User: The target is a bacterial methylphosphotriester-DNA--protein-cysteine S-methyltransferase, or one domain of it.

Target sequence: MIQNERIIDEYYKMLVEKNSKYEGIFFVGVKTTGIFCRPTCPAKKPKKENCEFFQTAKEATLASYRPCKRCQPVNYSPLS

Starting antibody Fv, with heavy (HC) and light (LC) chains each numbered sequentially: VH: EVQLVQSGAEVKKPGESLKISCKGSGYTFTDYPMGWVRQMPGKGLEWMGVINPGDSDTRYSPSFQGQVTISADKSISTAYLQWSSLKASDTAMYYCARGPEIDYEFYYNTRLEVWGKGTTVTVSS VL: QSVLTQPPSASGTPGQRVTISCSGSSSNIIYITYYWYQQLPGTAPKLFIYRNRKRPSGVPDRFSGSKSGTSASLAISGLRSEDEADYYCAAWDDSIEAYVFGTGTKVTVL

Modelled complex:
Amino acid sequence: MIQNERIIDEYYKMLVEKNSKYEGIFFVGVKTTGIFCRPTCPAKKPKKENCEFFQTAKEATLASYRPCKRCQPVNYSPLS
Amino acid sequence: EVQLVQSGAEVKKPGESLKISCKGSGYTFTDYPMGWVRQMPGKGLEWMGVINPGDSDTRYSPSFQGQVTISADKSISTAYLQWSSLKASDTAMYYCARGPEIDYEFYYNTRLEVWGKGTTVTVSS
Amino acid sequence: QSVLTQPPSASGTPGQRVTISCSGSSSNIIYITYYWYQQLPGTAPKLFIYRNRKRPSGVPDRFSGSKSGTSASLAISGLRSEDEADYYCAAWDDSIEAYVFGTGTKVTVL
Repeated sequence: MIQNERIIDEYYKMLVEKNSKYEGIFFVGVKTTGIFCRPTCPAKKPKKENCEFFQTAKEATLASYRPCKRCQPVNYSPLS
Repeated sequence: EVQLVQSGAEVKKPGESLKISCKGSGYTFTDYPMGWVRQMPGKGLEWMGVINPGDSDTRYSPSFQGQVTISADKSISTAYLQWSSLKASDTAMYYCARGPEIDYEFYYNTRLEVWGKGTTVTVSS
Repeated sequence: QSVLTQPPSASGTPGQRVTISCSGSSSNIIYITYYWYQQLPGTAPKLFIYRNRKRPSGVPDRFSGSKSGTSASLAISGLRSEDEADYYCAAWDDSIEAYVFGTGTKVTVL
């Protein structure tokens, strides 16, 4: 889980913008739902205080978040 | 102080209608989902469904779809559970329970944080 | 349909550790997150564990949740007489789009 506030602020901004350049860079865990998503998930953005950020889907899963059915972050194959 | 105040115990006969209530106080009623849980005498917990009181979006367990109606009146911060025709098998304790703040579109698939004290419904001849 | 199976009972003496298992048959078991509820006799349930291992404020740290492979566990360390209650696991089941409670475990303090 990412704990640096400057990085958290950056990733939250990119989440709000749904910035595709951040695909595979971070994943967001939504504390209210227990779901994790890709940066570009079409669902509405959560409030910042309800977000946790991870570098990998594996880290989000180990933190006991389940994958979003809408953006399917576990089966996503980014171009890299 | 967050509280869920449920309506009083009910003694009914088979075939009668019933509407029980759960009033939320100490929070913005439309910002939080309200779920309903049944517990038959001596049995475990059963999730019945959930409502978003802001737009009345309602989700039911398959076991309860078509069996009950979940509704809300946001003007009085009250959620309802309703039967059109009670059966003896509806004899149970019914809890309302509030989830976390509706922050994302998947409000219905998460934990139940605050619980009412329950309403006992007895259906007998 | 998904079933969350728990042992019907568990017991211990004061100060012991008691563990309650919860297992499902869902195809999504690897990604399922579990919740645990305590129900004291004659009272409403209370959330004790969410997201497998998180405790809400006010829940003692002698209650711990974990997940291993296809099952989840609730552990009560330093067992006390006030822990005598029914305990239910729960999870969201995507295949039926419903929240599912486990079968329940009665914990008895001897």

Advisor: Every structure and effect on binding discussed here comes from computational prediction, not measurement.

User: What does LC tryptophan 92 to arginine do?

Advisor: It is predicted to impair binding severely. LC Trp92 only grazes target Arg66, yet the mutant has no reliable pose. A positive charge near Arg66 may be repelled, or the tryptophan may support the surrounding loops. The starting Fv remains the working design.

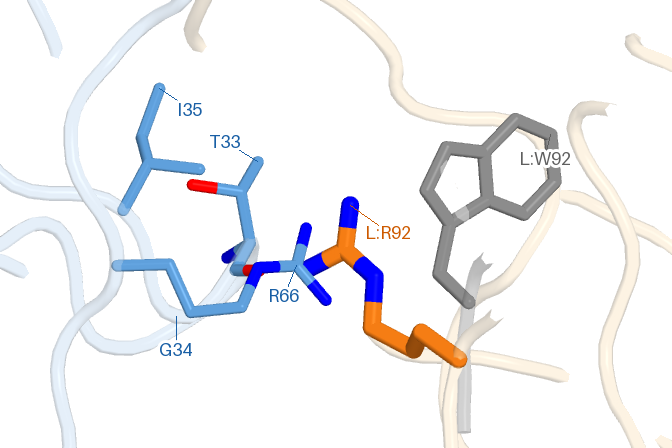
LC tryptophan 92 to arginine near target Ile35 and Arg66, with the old side chain gray, the new one orange and target residues blue. In every panel, a dashed line is a polar contact in that particular model; only those that persist from model to model count as bonds in the text.

User: What about HC aspartate 103 to proline?

Advisor: This is predicted to be very damaging and is dropped. HC Asp103, in CDR-H3, lies against target Thr32, Pro46, Lys47 and Asn50, hydrogen bonding to Asn50 and the Lys47 backbone. With proline, the antibody cannot be placed with confidence. Proline's side chain cannot form those bonds, and its ring may also distort the loop.

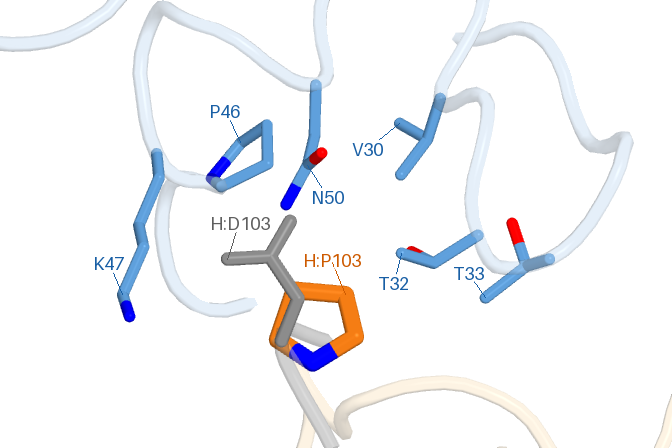
HC aspartate 103 to proline, overlaid on the earlier pose near target Pro46, Lys47 and Asn50.

User: And HC aspartate 103 to leucine, with LC lysine 54 to phenylalanine?

Advisor: The pair is predicted to impair binding greatly, so neither is kept. No dependable pose emerges. Leucine is close to aspartate in shape but lacks its hydrogen-bonding oxygens, while LC Lys54 has no stable target contact to lose. That makes HC position 103 the likelier cause, though the replacements are not separated.

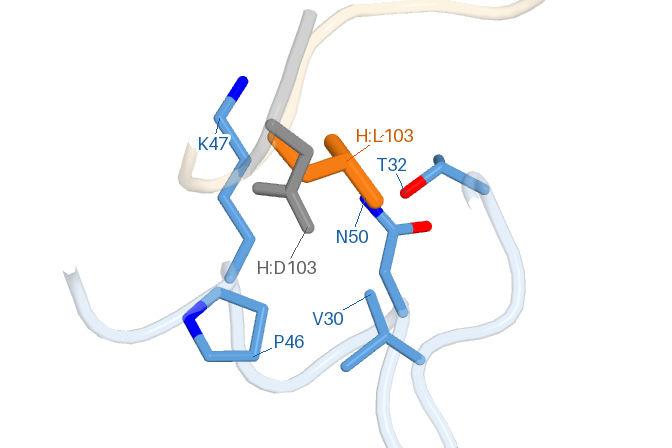
HC aspartate 103 to leucine, overlaid on the earlier pose near target Pro46, Lys47 and Asn50.

User: How does HC aspartate 103 to tryptophan fare?

Advisor: It is predicted to be highly damaging, and the aspartate stays. Again the pose is uncertain. A bulky ring probably cannot stand in for a small acceptor bonded to target Asn50 and the Lys47 backbone.

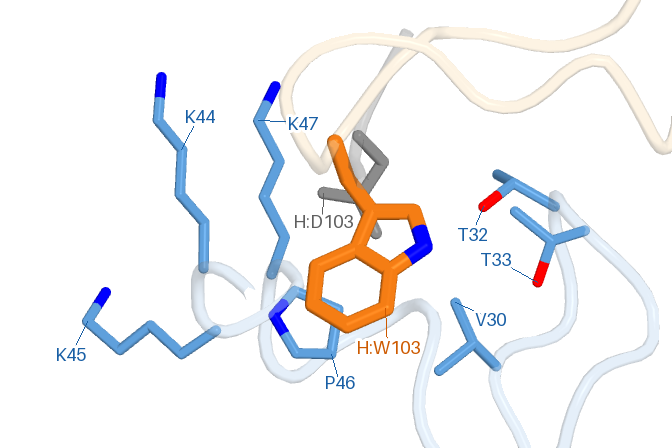
HC aspartate 103 to tryptophan, overlaid on the earlier pose near target Lys44, Pro46 and Lys47.

User: What happens with HC proline 100 to asparagine and LC threonine 33 to asparagine?

Advisor: This mutant is predicted to impair binding sharply and is set aside. In the working design, HC Pro100 rests on target Thr32, while LC Thr33 touches target Ser64 and Tyr65 and hydrogen bonds to Arg66. The mutant gives no trustworthy pose, so either replacement, or both, could be responsible.

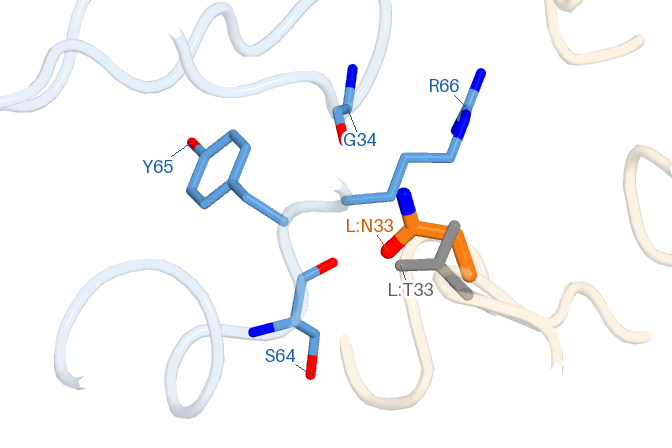
LC threonine 33 to asparagine, overlaid on the earlier pose near target Ser64, Tyr65 and Arg66.

User: What about HC asparagine 109 to aspartate, with LC threonine 33 to glutamine?

Advisor: Together they are predicted to improve binding, and this mutant becomes the working design. HC Asn109 hydrogen bonds to target Arg66, whereas aspartate forms a salt bridge with it. LC Gln33 retains threonine's bond to Arg66, and its longer side chain reaches the backbone of target Gly34 and Ser64.

CDR-H3 also adjusts. HC Tyr104 and HC Glu105 gain hydrogen bonds to target Thr33 and the Lys44 backbone, respectively, while HC Phe106 leaves target Ile35 and Cys68. Both charge pairing and backbone bonding plausibly help, but the credit cannot be divided.

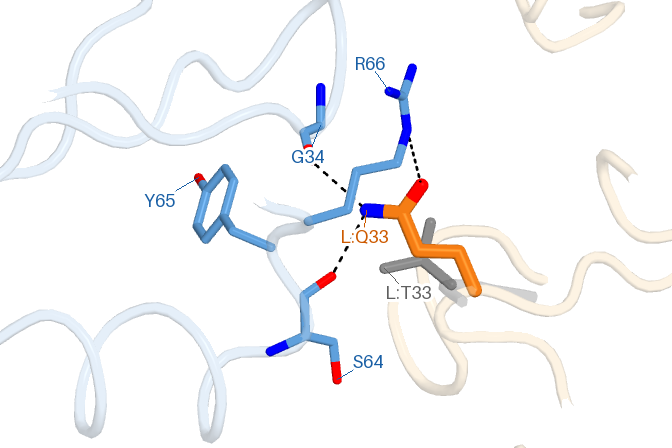
LC threonine 33 to glutamine, with target Gly34, Ser64, Tyr65 and Arg66.

User: And LC isoleucine 29 to asparagine?

Advisor: It is predicted to be advantageous and joins the working design. Neither side chain contacts the target consistently, so the effect seems indirect, perhaps a reshaping of CDR-L1. LC Tyr31 now settles against target Thr61, Arg66 and Pro67, while LC Ile32 loses its contact with Arg66 and LC Gln33 its hydrogen bond there.

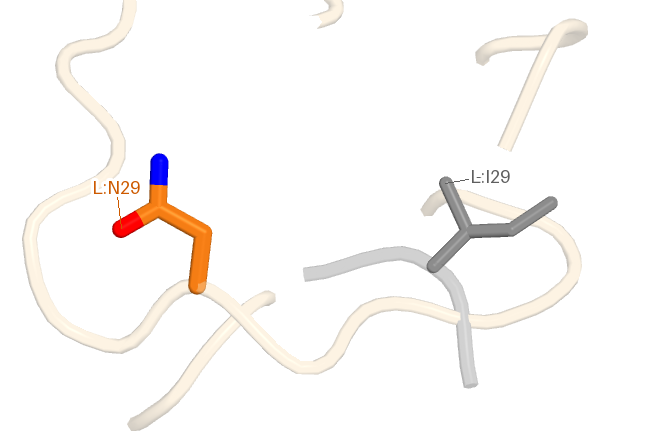
LC isoleucine 29 to asparagine, with the old binder overlaid on the new pose and no target residue close enough to draw.

User: What does HC arginine 111 to glutamate do?

Advisor: The replacement is predicted to impair binding and is not adopted. HC Arg111 hydrogen bonds to the backbone of target Lys31 and Thr32. Glutamate cannot donate to backbone carbonyls and makes no lasting contact. LC Arg51 takes over those partners, but gives up its salt bridge with target Glu52 and its bond to the Ala63 backbone.

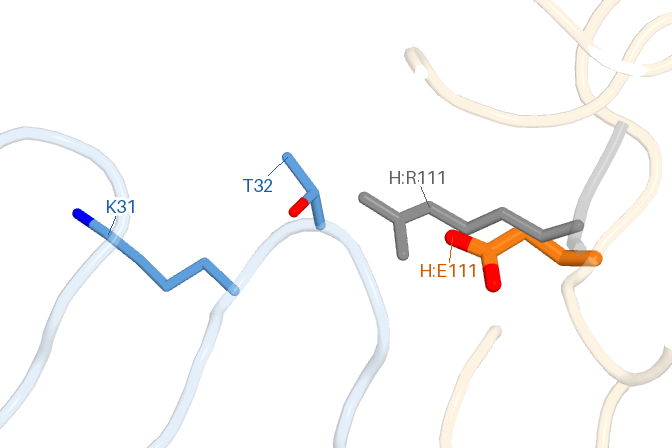
HC arginine 111 to glutamate, with target Lys31 and Thr32.

User: How about LC glutamine 33 to glutamate?

Advisor: That is predicted to be severely damaging, so glutamine stays. Glutamate gains a salt bridge with target Arg66 but loses the hydrogen bonds to the Gly34 and Ser64 backbone. Since the two side chains are nearly the same shape, the amide's ability to donate hydrogen bonds probably matters more here than another charge pair.

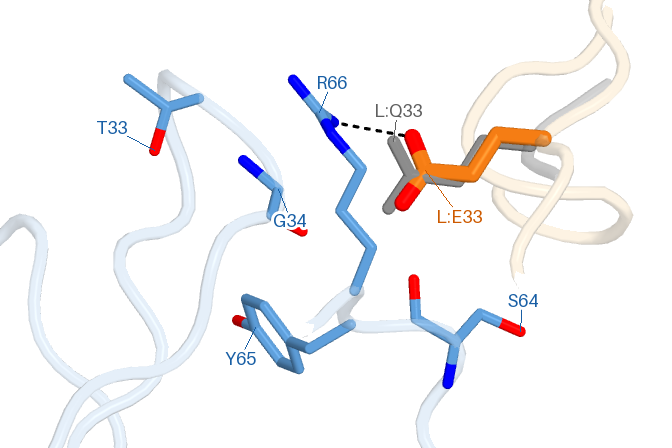
LC glutamine 33 to glutamate, with target Gly34, Ser64 and Arg66.

User: And HC aspartate 103 to tyrosine?

Advisor: Tyrosine is predicted to impair binding heavily and is discarded. The bonds to target Asn50 and the Lys47 backbone disappear. The ring instead lies against target Val30, Thr33, Lys44 and Pro46, bonding to the Lys44 backbone. It appears to displace HC Tyr104, which loses its hold on target Val30 and Thr33.

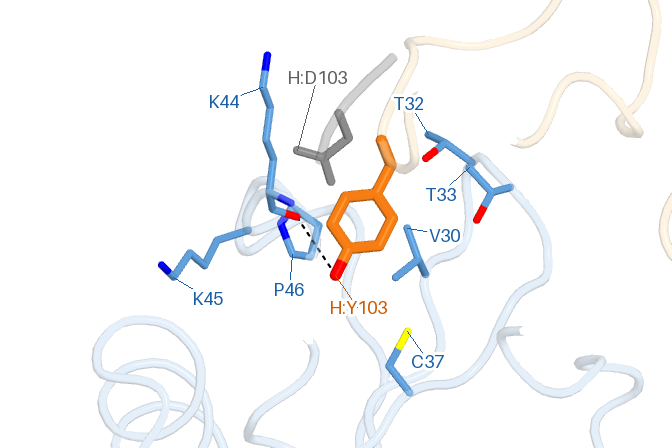
HC aspartate 103 to tyrosine near target Val30, Thr33, Lys44 and Pro46, with the old binder overlaid on the new pose.

User: What about HC proline 100 to isoleucine?

Advisor: It is predicted to be damaging, and proline is retained. Both residues touch target Thr32, but HC Arg111 loses its bond to the target Lys31 backbone, even as LC Tyr31 picks up target Val74. Proline's rigidity may help hold CDR-H3 in shape.

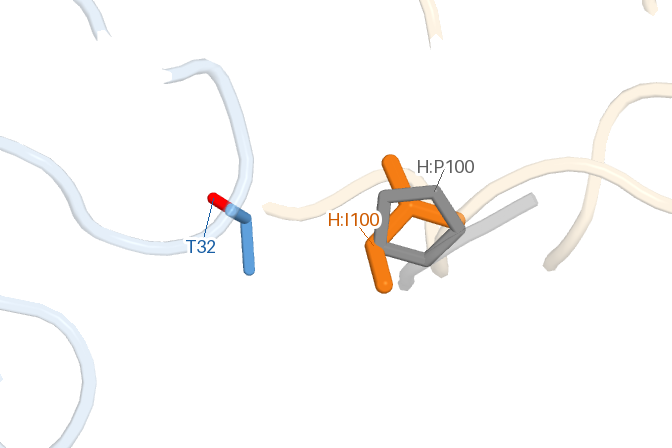
HC proline 100 to isoleucine, with target Thr32.

User: What happens with HC glutamate 105 to tyrosine and LC glutamine 33 to isoleucine?

Advisor: The combination is predicted to impair binding greatly, leaving the working design unchanged. HC Glu105 forms a salt bridge with target Arg70 and bonds to the Lys44 backbone, whereas tyrosine merely lies against target Ile35, Ala43, Cys68 and Arg70. LC Ile33 touches target Ser64 and Arg66 but lacks glutamine's backbone bonds. Both replacements trade polar bonds for packing, and their separate costs are unknown.

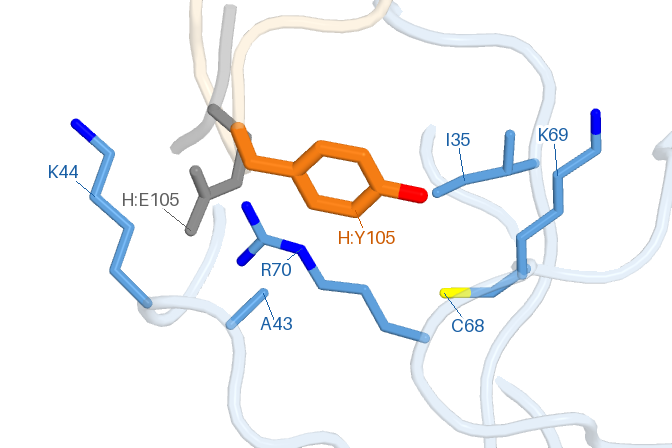
HC glutamate 105 to tyrosine, with target Ile35, Ala43, Lys44, Cys68 and Arg70.

User: And LC asparagine 52 to serine?

Advisor: This is predicted to be tolerated, with no clear gain, so asparagine stays. LC Asn52 hydrogen bonds to target Ser64, which the shorter serine only brushes. LC Arg51 also loses its salt bridge with target Glu52, suggesting that neither interaction is essential.

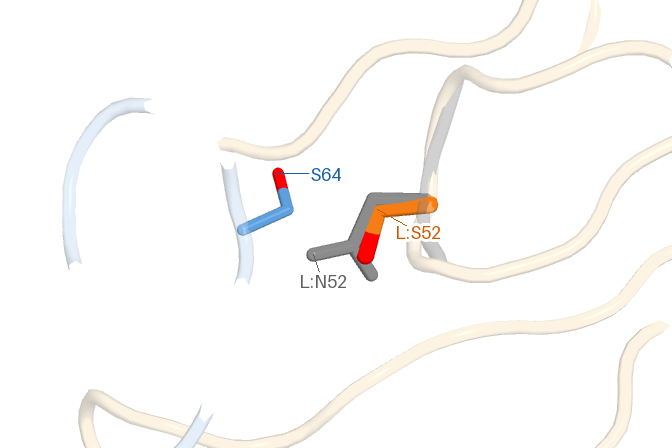
LC asparagine 52 to serine, with target Ser64.

User: How does LC asparagine 52 to methionine fare with LC aspartate 94 to tyrosine?

Advisor: The mutant is predicted to be very damaging and is not carried forward. Methionine touches target Ser64 without hydrogen bonding. LC Asp94 forms a salt bridge with target Lys69, while tyrosine lies against Arg66 instead. Because serine is tolerated at LC position 52, the lost salt bridge is the likelier cause, though methionine's bulk could contribute.

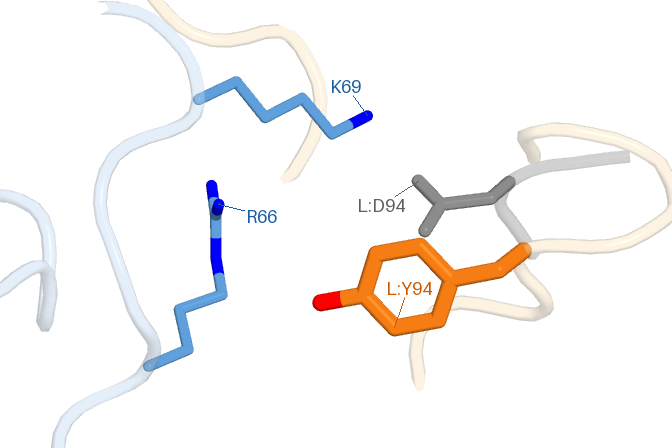
LC aspartate 94 to tyrosine, with target Arg66 and Lys69.

User: What about HC arginine 111 to histidine, with LC tyrosine 31 to alanine?

Advisor: These are predicted to impair binding markedly, and neither is kept. Histidine hardly reaches target Thr32 and loses arginine's bonds to the Lys31 and Thr32 backbone. Alanine gives up the tyrosine ring's contacts with target Thr61, Arg66 and Pro67. Both replacements shorten a contacting side chain, so either could account for the loss.

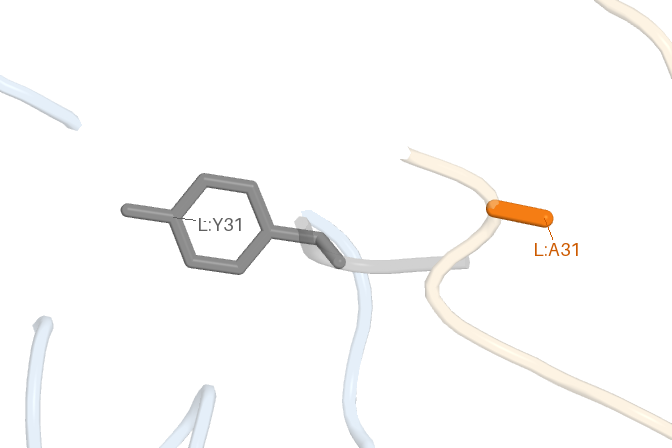
LC tyrosine 31 to alanine, with the old binder overlaid on the new pose and no target residue close enough to draw.

User: Which design is best overall, and what does this target want?

Advisor: The best carries HC asparagine 109 to aspartate, LC threonine 33 to glutamine and LC isoleucine 29 to asparagine. It is predicted to bind far better than the starting Fv, with a confidently modelled interface.

Its sequence is: VH: EVQLVQSGAEVKKPGESLKISCKGSGYTFTDYPMGWVRQMPGKGLEWMGVINPGDSDTRYSPSFQGQVTISADKSISTAYLQWSSLKASDTAMYYCARGPEIDYEFYYDTRLEVWGKGTTVTVSS VL: QSVLTQPPSASGTPGQRVTISCSGSSSNNIYIQYYWYQQLPGTAPKLFIYRNRKRPSGVPDRFSGSKSGTSASLAISGLRSEDEADYYCAAWDDSIEAYVFGTGTKVTVL

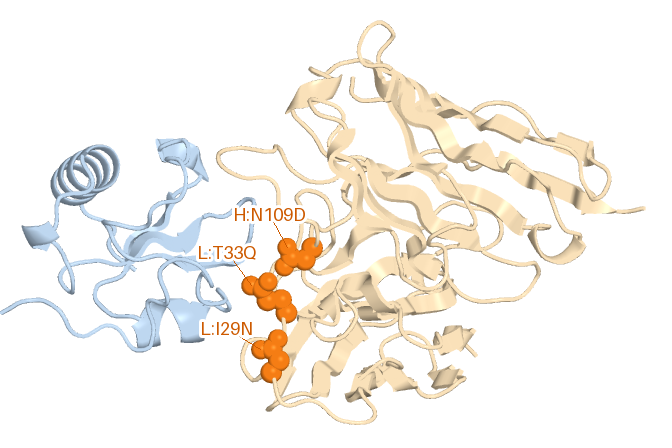
The whole final complex, with the target pale blue, the binder pale orange and side chains that differ from the start as orange spheres.

The predictions favor acidic side chains facing the target's basic ones: HC Glu101 at Lys47, HC Glu105 at Arg70, HC Asp109 at Arg66 and LC Asp94 at Lys69, although none is tested alone. They also favor precise bonds to the target backbone, from a small acceptor at HC Asp103, a long donor at HC Arg111 and a neutral amide at LC Gln33.

Aromatic packing comes from HC Tyr104, against target Val30, Thr33 and Ala43 through Pro46, and from LC Tyr31, against target Thr61, Arg66 and Pro67. HC Pro100, LC Trp92 and LC Asn29 seem to help by shaping the loops, while LC position 52 can take serine.

The predictions argue against hydrophobic or bulky residues at HC position 103, arginine at LC position 92, and exchanging backbone hydrogen bonds for packing or charge, even when a new salt bridge forms.